# Designing a minibinder against phosphoribosyl-AMP cyclohydrolase

A histidine on a strand of phosphoribosyl-AMP cyclohydrolase, from Pseudomonadota, marks a site where hydrophobic, basic and acidic side chains meet. A helical minibinder of 72 residues is modelled against this surface. All structures and binding outcomes here are computational estimates, and none has been measured.

Target sequence: MSAKDIWLNKVKWTDDGLVPVIAQDATNGTVLMFAWMNREALKLTSESGEAVYWSRSRKKLWHKGEESGHVQKVKEIRLDCDEDVVLLKVEQIGGIACHTGRNHCFFQKLEKGNWLVVEPILKDPAEIYKK

Starting binder: GLSINEMAELLFDEDSTIGEIEAIYAEVRRQLAAARAGGSREDRRDASMLRILRRLYRRRLREARRAARAAQ

In silico complex, binder last:
């Protein structure tokens, strides 16, 4: 076992070799999104200083925000008390973490049995993916 | 050819020789050029990951060469 990899063994990976990840704005504390990392994604995130996730549906590493320019620059990587959830404290470049054009992905609030949209679209997704 | 996932795994393989690291670094650069020439969303995602890998493989190669010289 490599000395450089000992810290990865602290993480209690799922049977599929994944860990859930919460990304949080390092400045204002907003929870931006939830995603997954495999071992390589976490290593790349640590080494590059930019968030790299694992896409379960595509089975591919995913560099958050490169297409839009809305990368997540890592300030801290934390592990929860049960060692099975990672918290990333990030600077969200461009202020848009969600593909919907919102600051974050938790934009639906449960209220009296209904899911209500309670966060604004800050940038039109069509404008995000233009040239 | 090697996939982006495979090249990411090999970045952290401590048993790689300098020659192997050079070969993968060259492959990352070739794939990056191909992705930049494409226009698809997948090409842009690939280019994004390949830029990360290019930076890290370049660093790894410098470190491996330094270590080899120090062992001389």
């Amino acid at each position: 076992m490599s000395a450089k990899d000992i810290w990865l063994n602290k993480v209690k990976w799922t049977d599929d070799g994944l860990v859930p990840v919460i990304a949080q704005d390092a400045t204002n504390g907003t929870v931006l999104m939830f995603a997954w990392m495999n071992r390589e994604a976490l290593k790349l995130t640590s080494e590059s200083g930019e968030a790299v996730y694992w896409s379960r549906s595509r089975k591919k590493l995913w560099h958050k925000g490169e297409e839009s320019g809305h990368v997540q620059k890592v300030k801290e990587i934390r592990l929860d008390c049960d060692e099975d959830v990672v918290l990333l404290k990030v600077e969200q470049i461009g202020g848009i973490a969600c593909h919907t054009g919102r600051n974050h992905c938790f934009f639906q609030k449960l209220e009296k049995g209904n899911w209500l949209v309670v966060e604004p679209i800050l940038k039109d997704p069509a404008e995000i993916y233009k040239k | 050819g090697l996939s982006i996932n495979e090249m990411a795994e090999l970045l952290f393989d401590e048993d790689s020789t300098i020659g192997e690291i050079e070969a993968i670094y060259a492959e990352v650069r070739r794939q990056l050029a191909a992705a930049r020439a494409g226009g698809s969303r997948e090409d842009r995602r690939d280019a994004s990951m390949l830029r990360i890998l290019r930076r890290l493989y370049r660093r790894r190669l410098r470190e491996a060469r330094r270590a080899a010289r120090a062992a001389q």

That histidine is target His63. Substitutions are always in the binder, and each design is built from and compared with the current lead, initially the starting binder.

## The loop and helix 3

Q: What does p.Phe12Lys do in the loop after helix 1?

A: It is predicted to be deleterious. Phenylalanine rests against target Lys43, Leu44 and Glu47, whereas lysine meets Asp5 and Lys43. Binder Arg59 also loses its salt bridge to target Glu47, which may add to the cost.

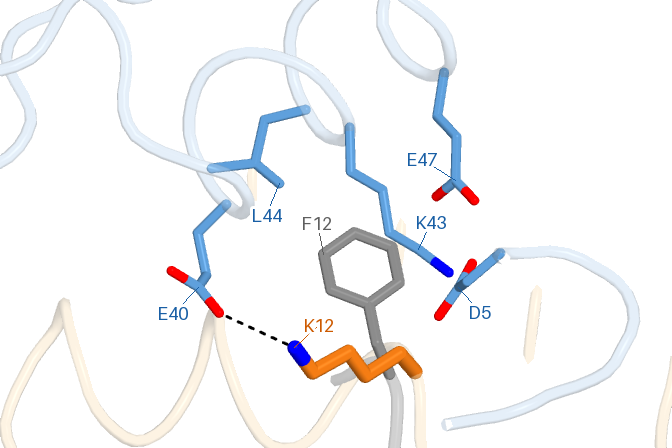
Binder p.Phe12Lys, with the old side chain gray, the new one orange and target Asp5, Lys43, Leu44 and Glu47 blue. Only one of the repeated predictions is pictured each time, with dashes for its possible hydrogen bonds; some don't hold up in repeat predictions, and the text doesn't count them.

Q: How do p.Arg45Glu and p.Ile52Leu fare together in helix 3?

A: The pair is predicted to be beneficial and is carried forward. Arg45 sat near target Arg58, positive against positive, and glutamate replaces that repulsion with a salt bridge. Leu52 keeps contact with target His63 but leaves target Ser48. Binder Asp46 gains a salt bridge to target Lys60, and binder Ser48 a hydrogen bond to target Glu66, although some contacts elsewhere disappear. Charge reversal is a plausible explanation, but neither substitution is tested alone.

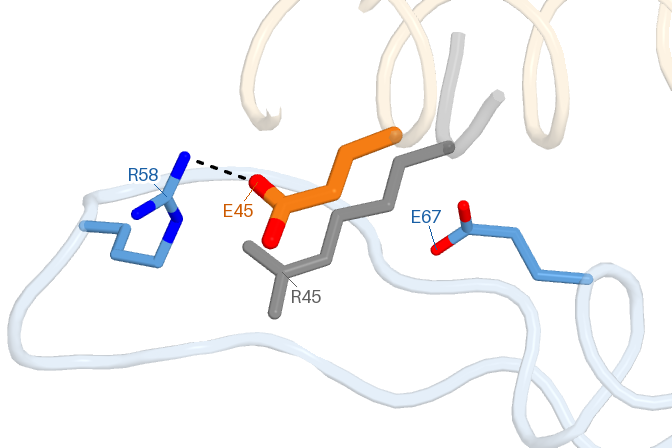
Binder p.Arg45Glu beside target Arg58 and Glu67.

Q: What follows from p.Leu56Tyr with p.Arg59Pro, further along helix 3?

A: The prediction is strongly deleterious. In the current lead, Leu56 touches target Ser48, while Arg59 engages both the backbone and carboxylate of target Glu47. The variant cannot be placed reliably. Proline removes the charge and tends to break helices, though the bulky tyrosine may also contribute.

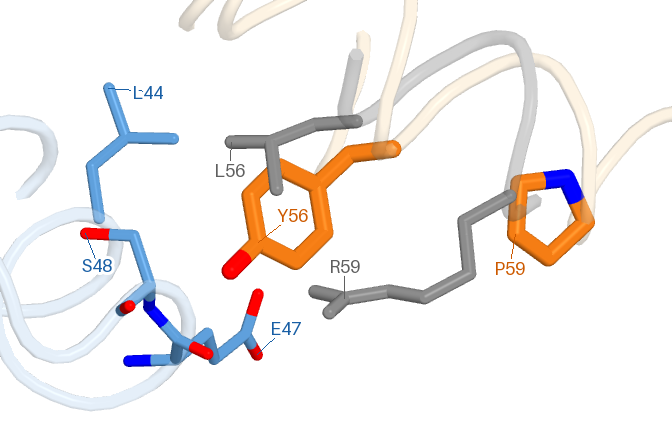
Binder p.Leu56Tyr and p.Arg59Pro with target Leu44, Glu47 and Ser48.

Q: How does helix 3 respond to p.Ser48Lys?

A: This design is predicted to be strongly deleterious. Lysine lies against target Glu66 and Glu67 without forming a salt bridge, and serine's hydrogen bond to Glu66 is lost. Nearby opposite charge apparently does not compensate.

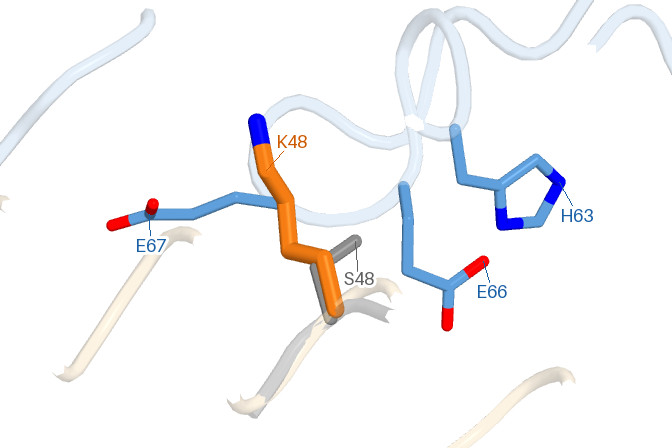
Binder p.Ser48Lys near target His63, Glu66 and Glu67.

Q: What does p.Phe12Lys do in the current lead, which carries Glu45 and Leu52?

A: Here it is predicted to be beneficial, and it is retained. Lys12 gives up phenylalanine's contacts with target Lys43 and Leu44 but forms a salt bridge with Glu47. Binder Ala8 settles against target Glu40 and Leu44, and binder Glu9 gains a backbone hydrogen bond to target Lys43. Some contacts lapse, including the bridge from binder Arg44 to target Glu67. The reversed outcome suggests that helix 3 influences how the loop meets the target.

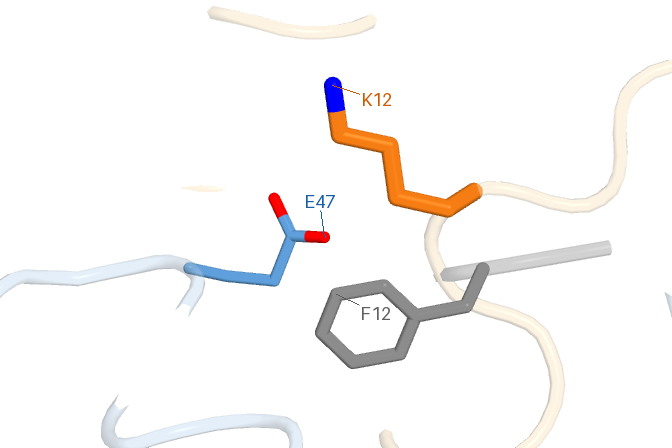
Binder p.Phe12Lys beside target Glu47, with the old binder laid onto the new pose.

Q: What is the effect of p.Ser48Val in helix 3?

A: A strongly deleterious effect is predicted. Valine touches target Glu66 and Glu67 but has no hydroxyl to hydrogen-bond with Glu66. A branched, nonpolar group probably suits these carboxylates poorly.

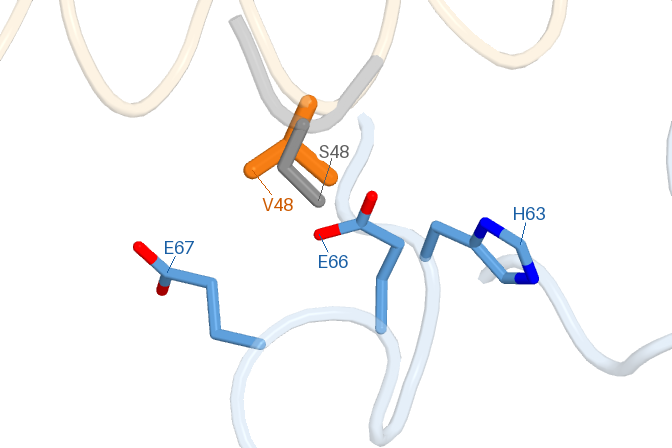
Binder p.Ser48Val with target His63, Glu66 and Glu67.

Q: One helical turn along, how does p.Leu52Arg fare?

A: It is predicted to be strongly deleterious. Leucine lies against target His63, and the arginine variant yields no trustworthy arrangement. A long, charged side chain may fit badly here, but no new contacts are available to confirm that.

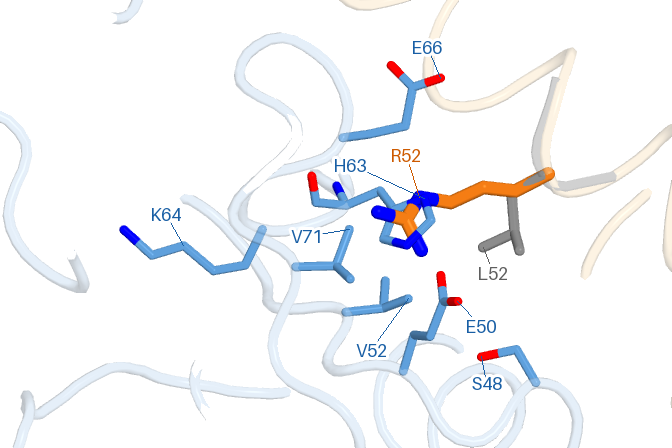
Binder p.Leu52Arg laid onto the earlier design's pose, near target Ser48, Glu50, Val52, His63 and Glu66.

## Helix 1 and contacts with the target's helices

Q: What happens when p.Asn5Asp in helix 1 accompanies p.Leu53Ile in helix 3?

A: The combination is predicted to be deleterious. Asn5 grazes target Glu40, Trp54 and Leu61, while aspartate grazes only Glu40 and Leu61. Ile53 makes fuller contact with target Leu44 than leucine does. Repulsion between Asp5 and Glu40 might outweigh that contact, but the two effects cannot be separated.

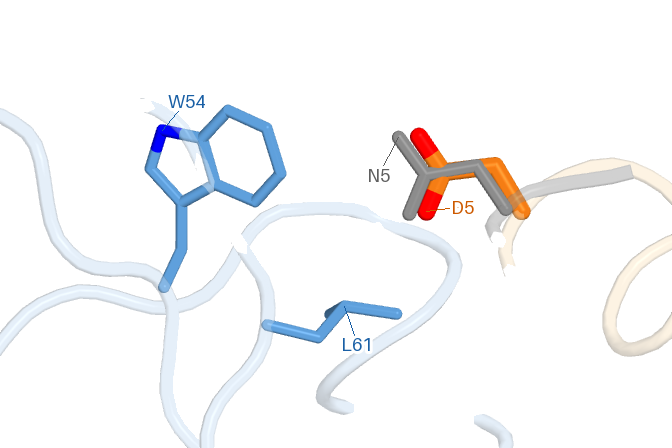
Binder p.Asn5Asp near target Trp54 and Leu61.

Q: What comes of shortening a helix 3 side chain with p.Leu56Val?

A: The predicted result is deleterious. Valine keeps leucine's contact with target Ser48 and adds Leu44 and Glu47. Meanwhile, binder Ala8 leaves target Leu44 and binder Leu11 leaves target Glu47, as other helix 1 contacts form. This rearrangement, or valine's lower helix propensity, may be responsible.

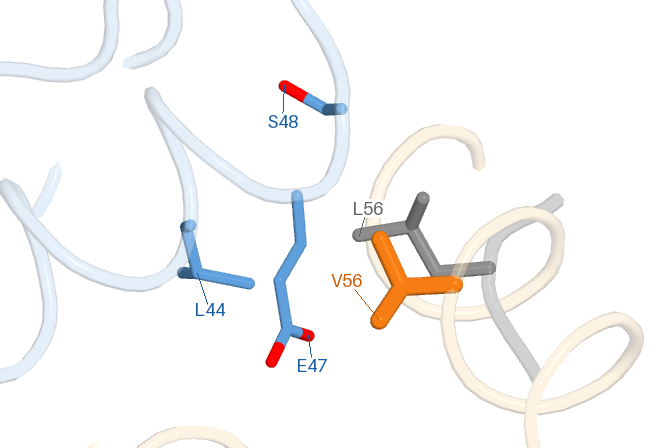
Binder p.Leu56Val with target Leu44, Glu47 and Ser48.

Q: How does the loop respond to p.Glu14Tyr?

A: The substitution is predicted to be deleterious. Both side chains lie against target Lys4, so contacts alone do not explain it. Losing a negative charge near that lysine is one possibility.

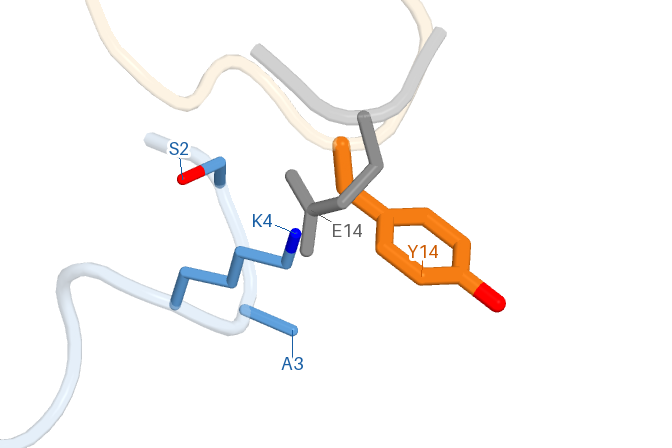
Binder p.Glu14Tyr beside target Ser2, Ala3 and Lys4.

## Polar contacts of helix 3 and the loop

Q: What do p.Glu42Gln and p.Glu45Asp do together in helix 3?

A: They are predicted to be strongly deleterious. Uncharged Gln42 still touches target Lys60 but loses the salt bridge. The shorter Asp45 pairs with target Arg58 and no longer with Lys60. Weaker charge pairing with that lysine is a likely cause, to which either substitution could contribute.

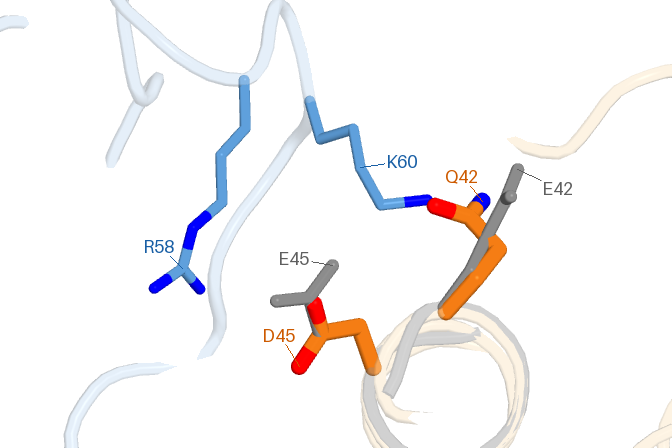
Binder p.Glu42Gln and p.Glu45Asp with target Arg58 and Lys60.

Q: What is the outcome of p.Leu11Thr in the loop?

A: It is predicted to be deleterious. Leu11 rests against target Glu47 and makes a backbone hydrogen bond with target Lys43. Threonine instead hydrogen-bonds to Glu47, while binder Lys12 loses its salt bridge there, apparently a poor exchange.

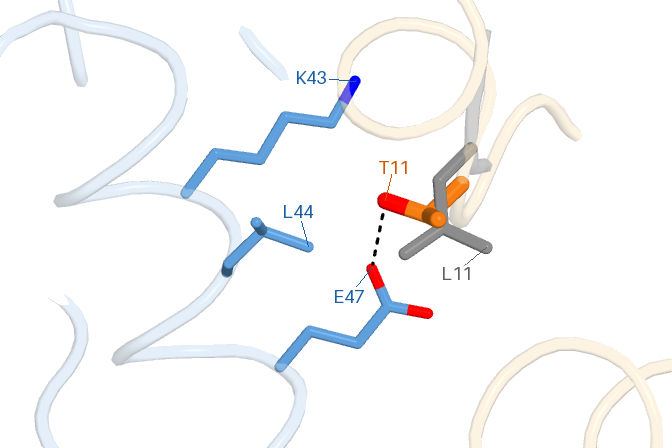
Binder p.Leu11Thr near target Lys43, Leu44 and Glu47.

Q: How does p.Glu45Ser in helix 3 compare with the current lead?

A: The prediction is strongly deleterious. The bridges from Glu45 to target Arg58 and Lys60 vanish, and serine merely brushes target Glu67. This single substitution supports the inference that position 45 needs a negative charge.

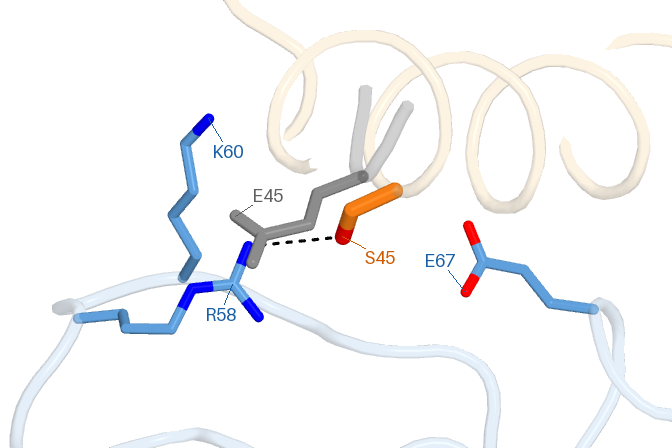
Binder p.Glu45Ser with target Arg58, Lys60 and Glu67.

Q: What about p.Ser48Asn, which keeps this helix 3 position polar?

A: It is predicted to be strongly deleterious. Serine hydrogen-bonds to target Glu66, but the variant's placement is too uncertain to assign contacts. Alongside lysine and valine, asparagine suggests that small size matters as well as polarity.

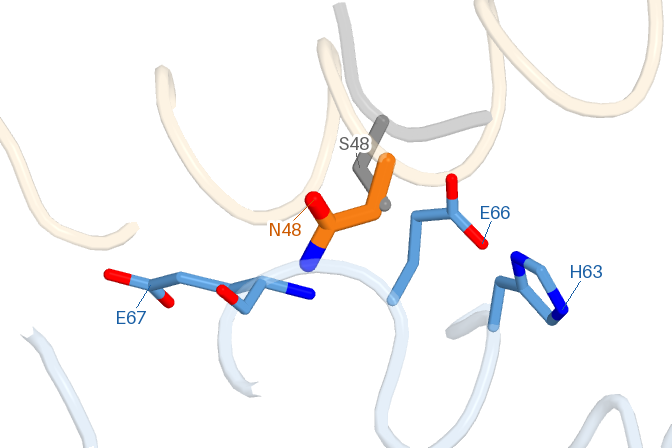
Binder p.Ser48Asn near target His63, Glu66 and Glu67.

## Around target Leu44 and the charged patches

Q: What does p.Leu53Met do in helix 3?

A: It is predicted to be beneficial and joins the current lead. Leucine only skims target Leu44, whereas the longer, flexible methionine settles against it, probably improving the hydrophobic fit. Binder Ala8 gains a backbone hydrogen bond to target Lys43, while binder Glu14 leaves target Lys4. The earlier design with Ile53 and Asp5 makes the same gains, so these alone do not guarantee improvement.

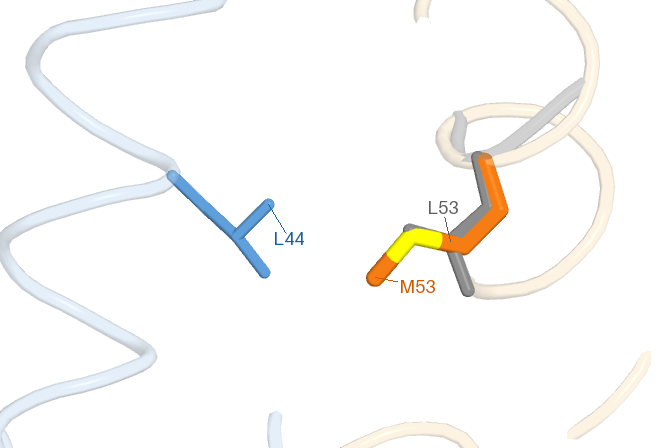
Binder p.Leu53Met beside target Leu44.

Q: How does p.Lys12Pro in the loop combine with p.Asp46Tyr in helix 3?

A: The pair is predicted to be deleterious. Lys12 lies against target Glu47, whereas proline makes only glancing contact with Ser2, Lys4, Lys43 and Glu47. Tyr46 finds no lasting partner, and the bridges from binder positions 45 and 46 to target Lys60 disappear. Either substitution could account for the decline.

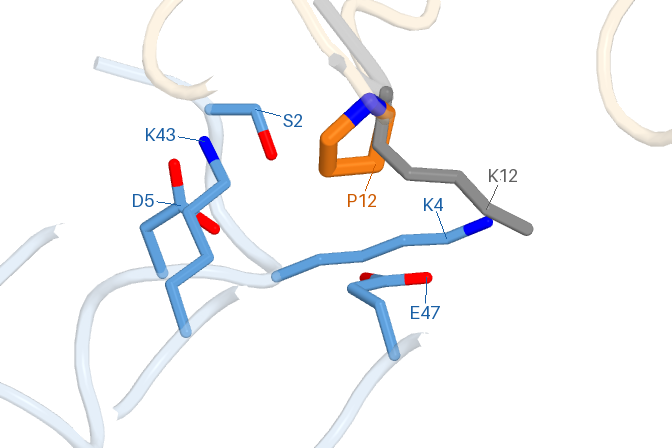
Binder p.Lys12Pro with target Ser2, Lys4, Lys43 and Glu47.

Q: What follows from p.Leu11Gln in the loop?

A: A strongly deleterious outcome is predicted. Like threonine, glutamine trades leucine's packing against target Glu47 for a hydrogen bond. Binder positions 8, 9 and 11 lose their backbone hydrogen bonds with target Lys43, and Ala8 leaves target Leu44. Leucine seems to help seat this whole segment.

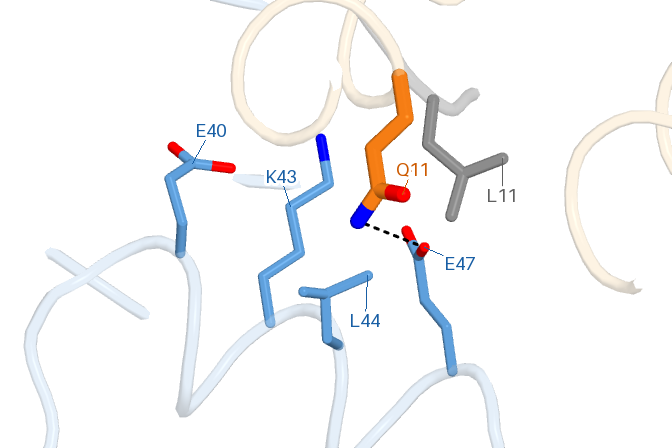
Binder p.Leu11Gln near target Glu40, Lys43, Leu44 and Glu47.

Q: What do p.Glu42Asp and p.Ser48Tyr do together in helix 3?

A: They are predicted to be strongly deleterious. Asp42 keeps the bridge to target Lys60 and adds one to Arg58. Tyr48 lies against target Glu66 and Glu67 without serine's hydrogen bond. The other substitutions at position 48 make tyrosine the likelier cause, although it is not tested alone.

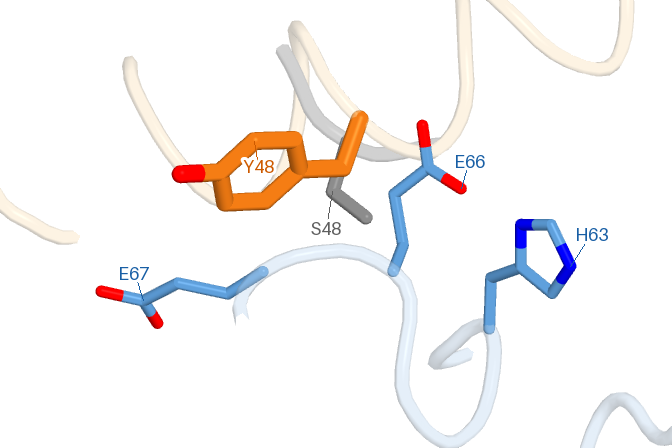
Binder p.Ser48Tyr with target His63, Glu66 and Glu67.

## The whole interface

The best design overall carries p.Phe12Lys, p.Arg45Glu, p.Ile52Leu and p.Leu53Met. Together they are predicted to be strongly beneficial relative to the start, and the interface is modelled with confidence.

Final binder: GLSINEMAELLKDEDSTIGEIEAIYAEVRRQLAAARAGGSREDREDASMLRLMRRLYRRRLREARRAARAAQ

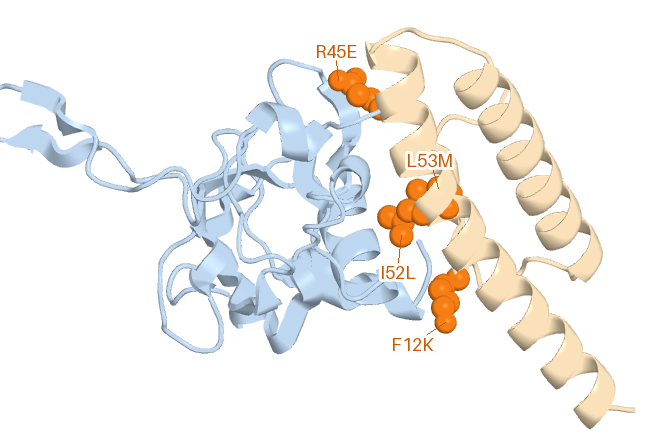
The final complex, with the target pale blue, the binder pale orange and side chains that differ from the start as orange spheres.

The predictions favor a helix 3 that matches each target patch in turn. Acidic Glu42, Glu45 and Asp46 face the basic patch of target Arg58 and Lys60, and a small serine at 48 hydrogen-bonds to target Glu66. Hydrophobic Leu52, Met53 and Leu56 meet target His63, Leu44 and Ser48, respectively. Binder Met49, never varied, covers target Val52, Leu61, Trp62 and His63, while binder arginines 44, 51, 55 and 59 pair with target glutamates. In the loop, Leu11 and Glu14 are preferred, and Lys12 is favored only after the changes at 45 and 52.

The same predictions argue against larger side chains at binder position 48, polar ones at 11, arginine at 52, valine at 56 and loss of the acid at 45. Proline at 12 or 59 also looks risky, although each appears only alongside another substitution.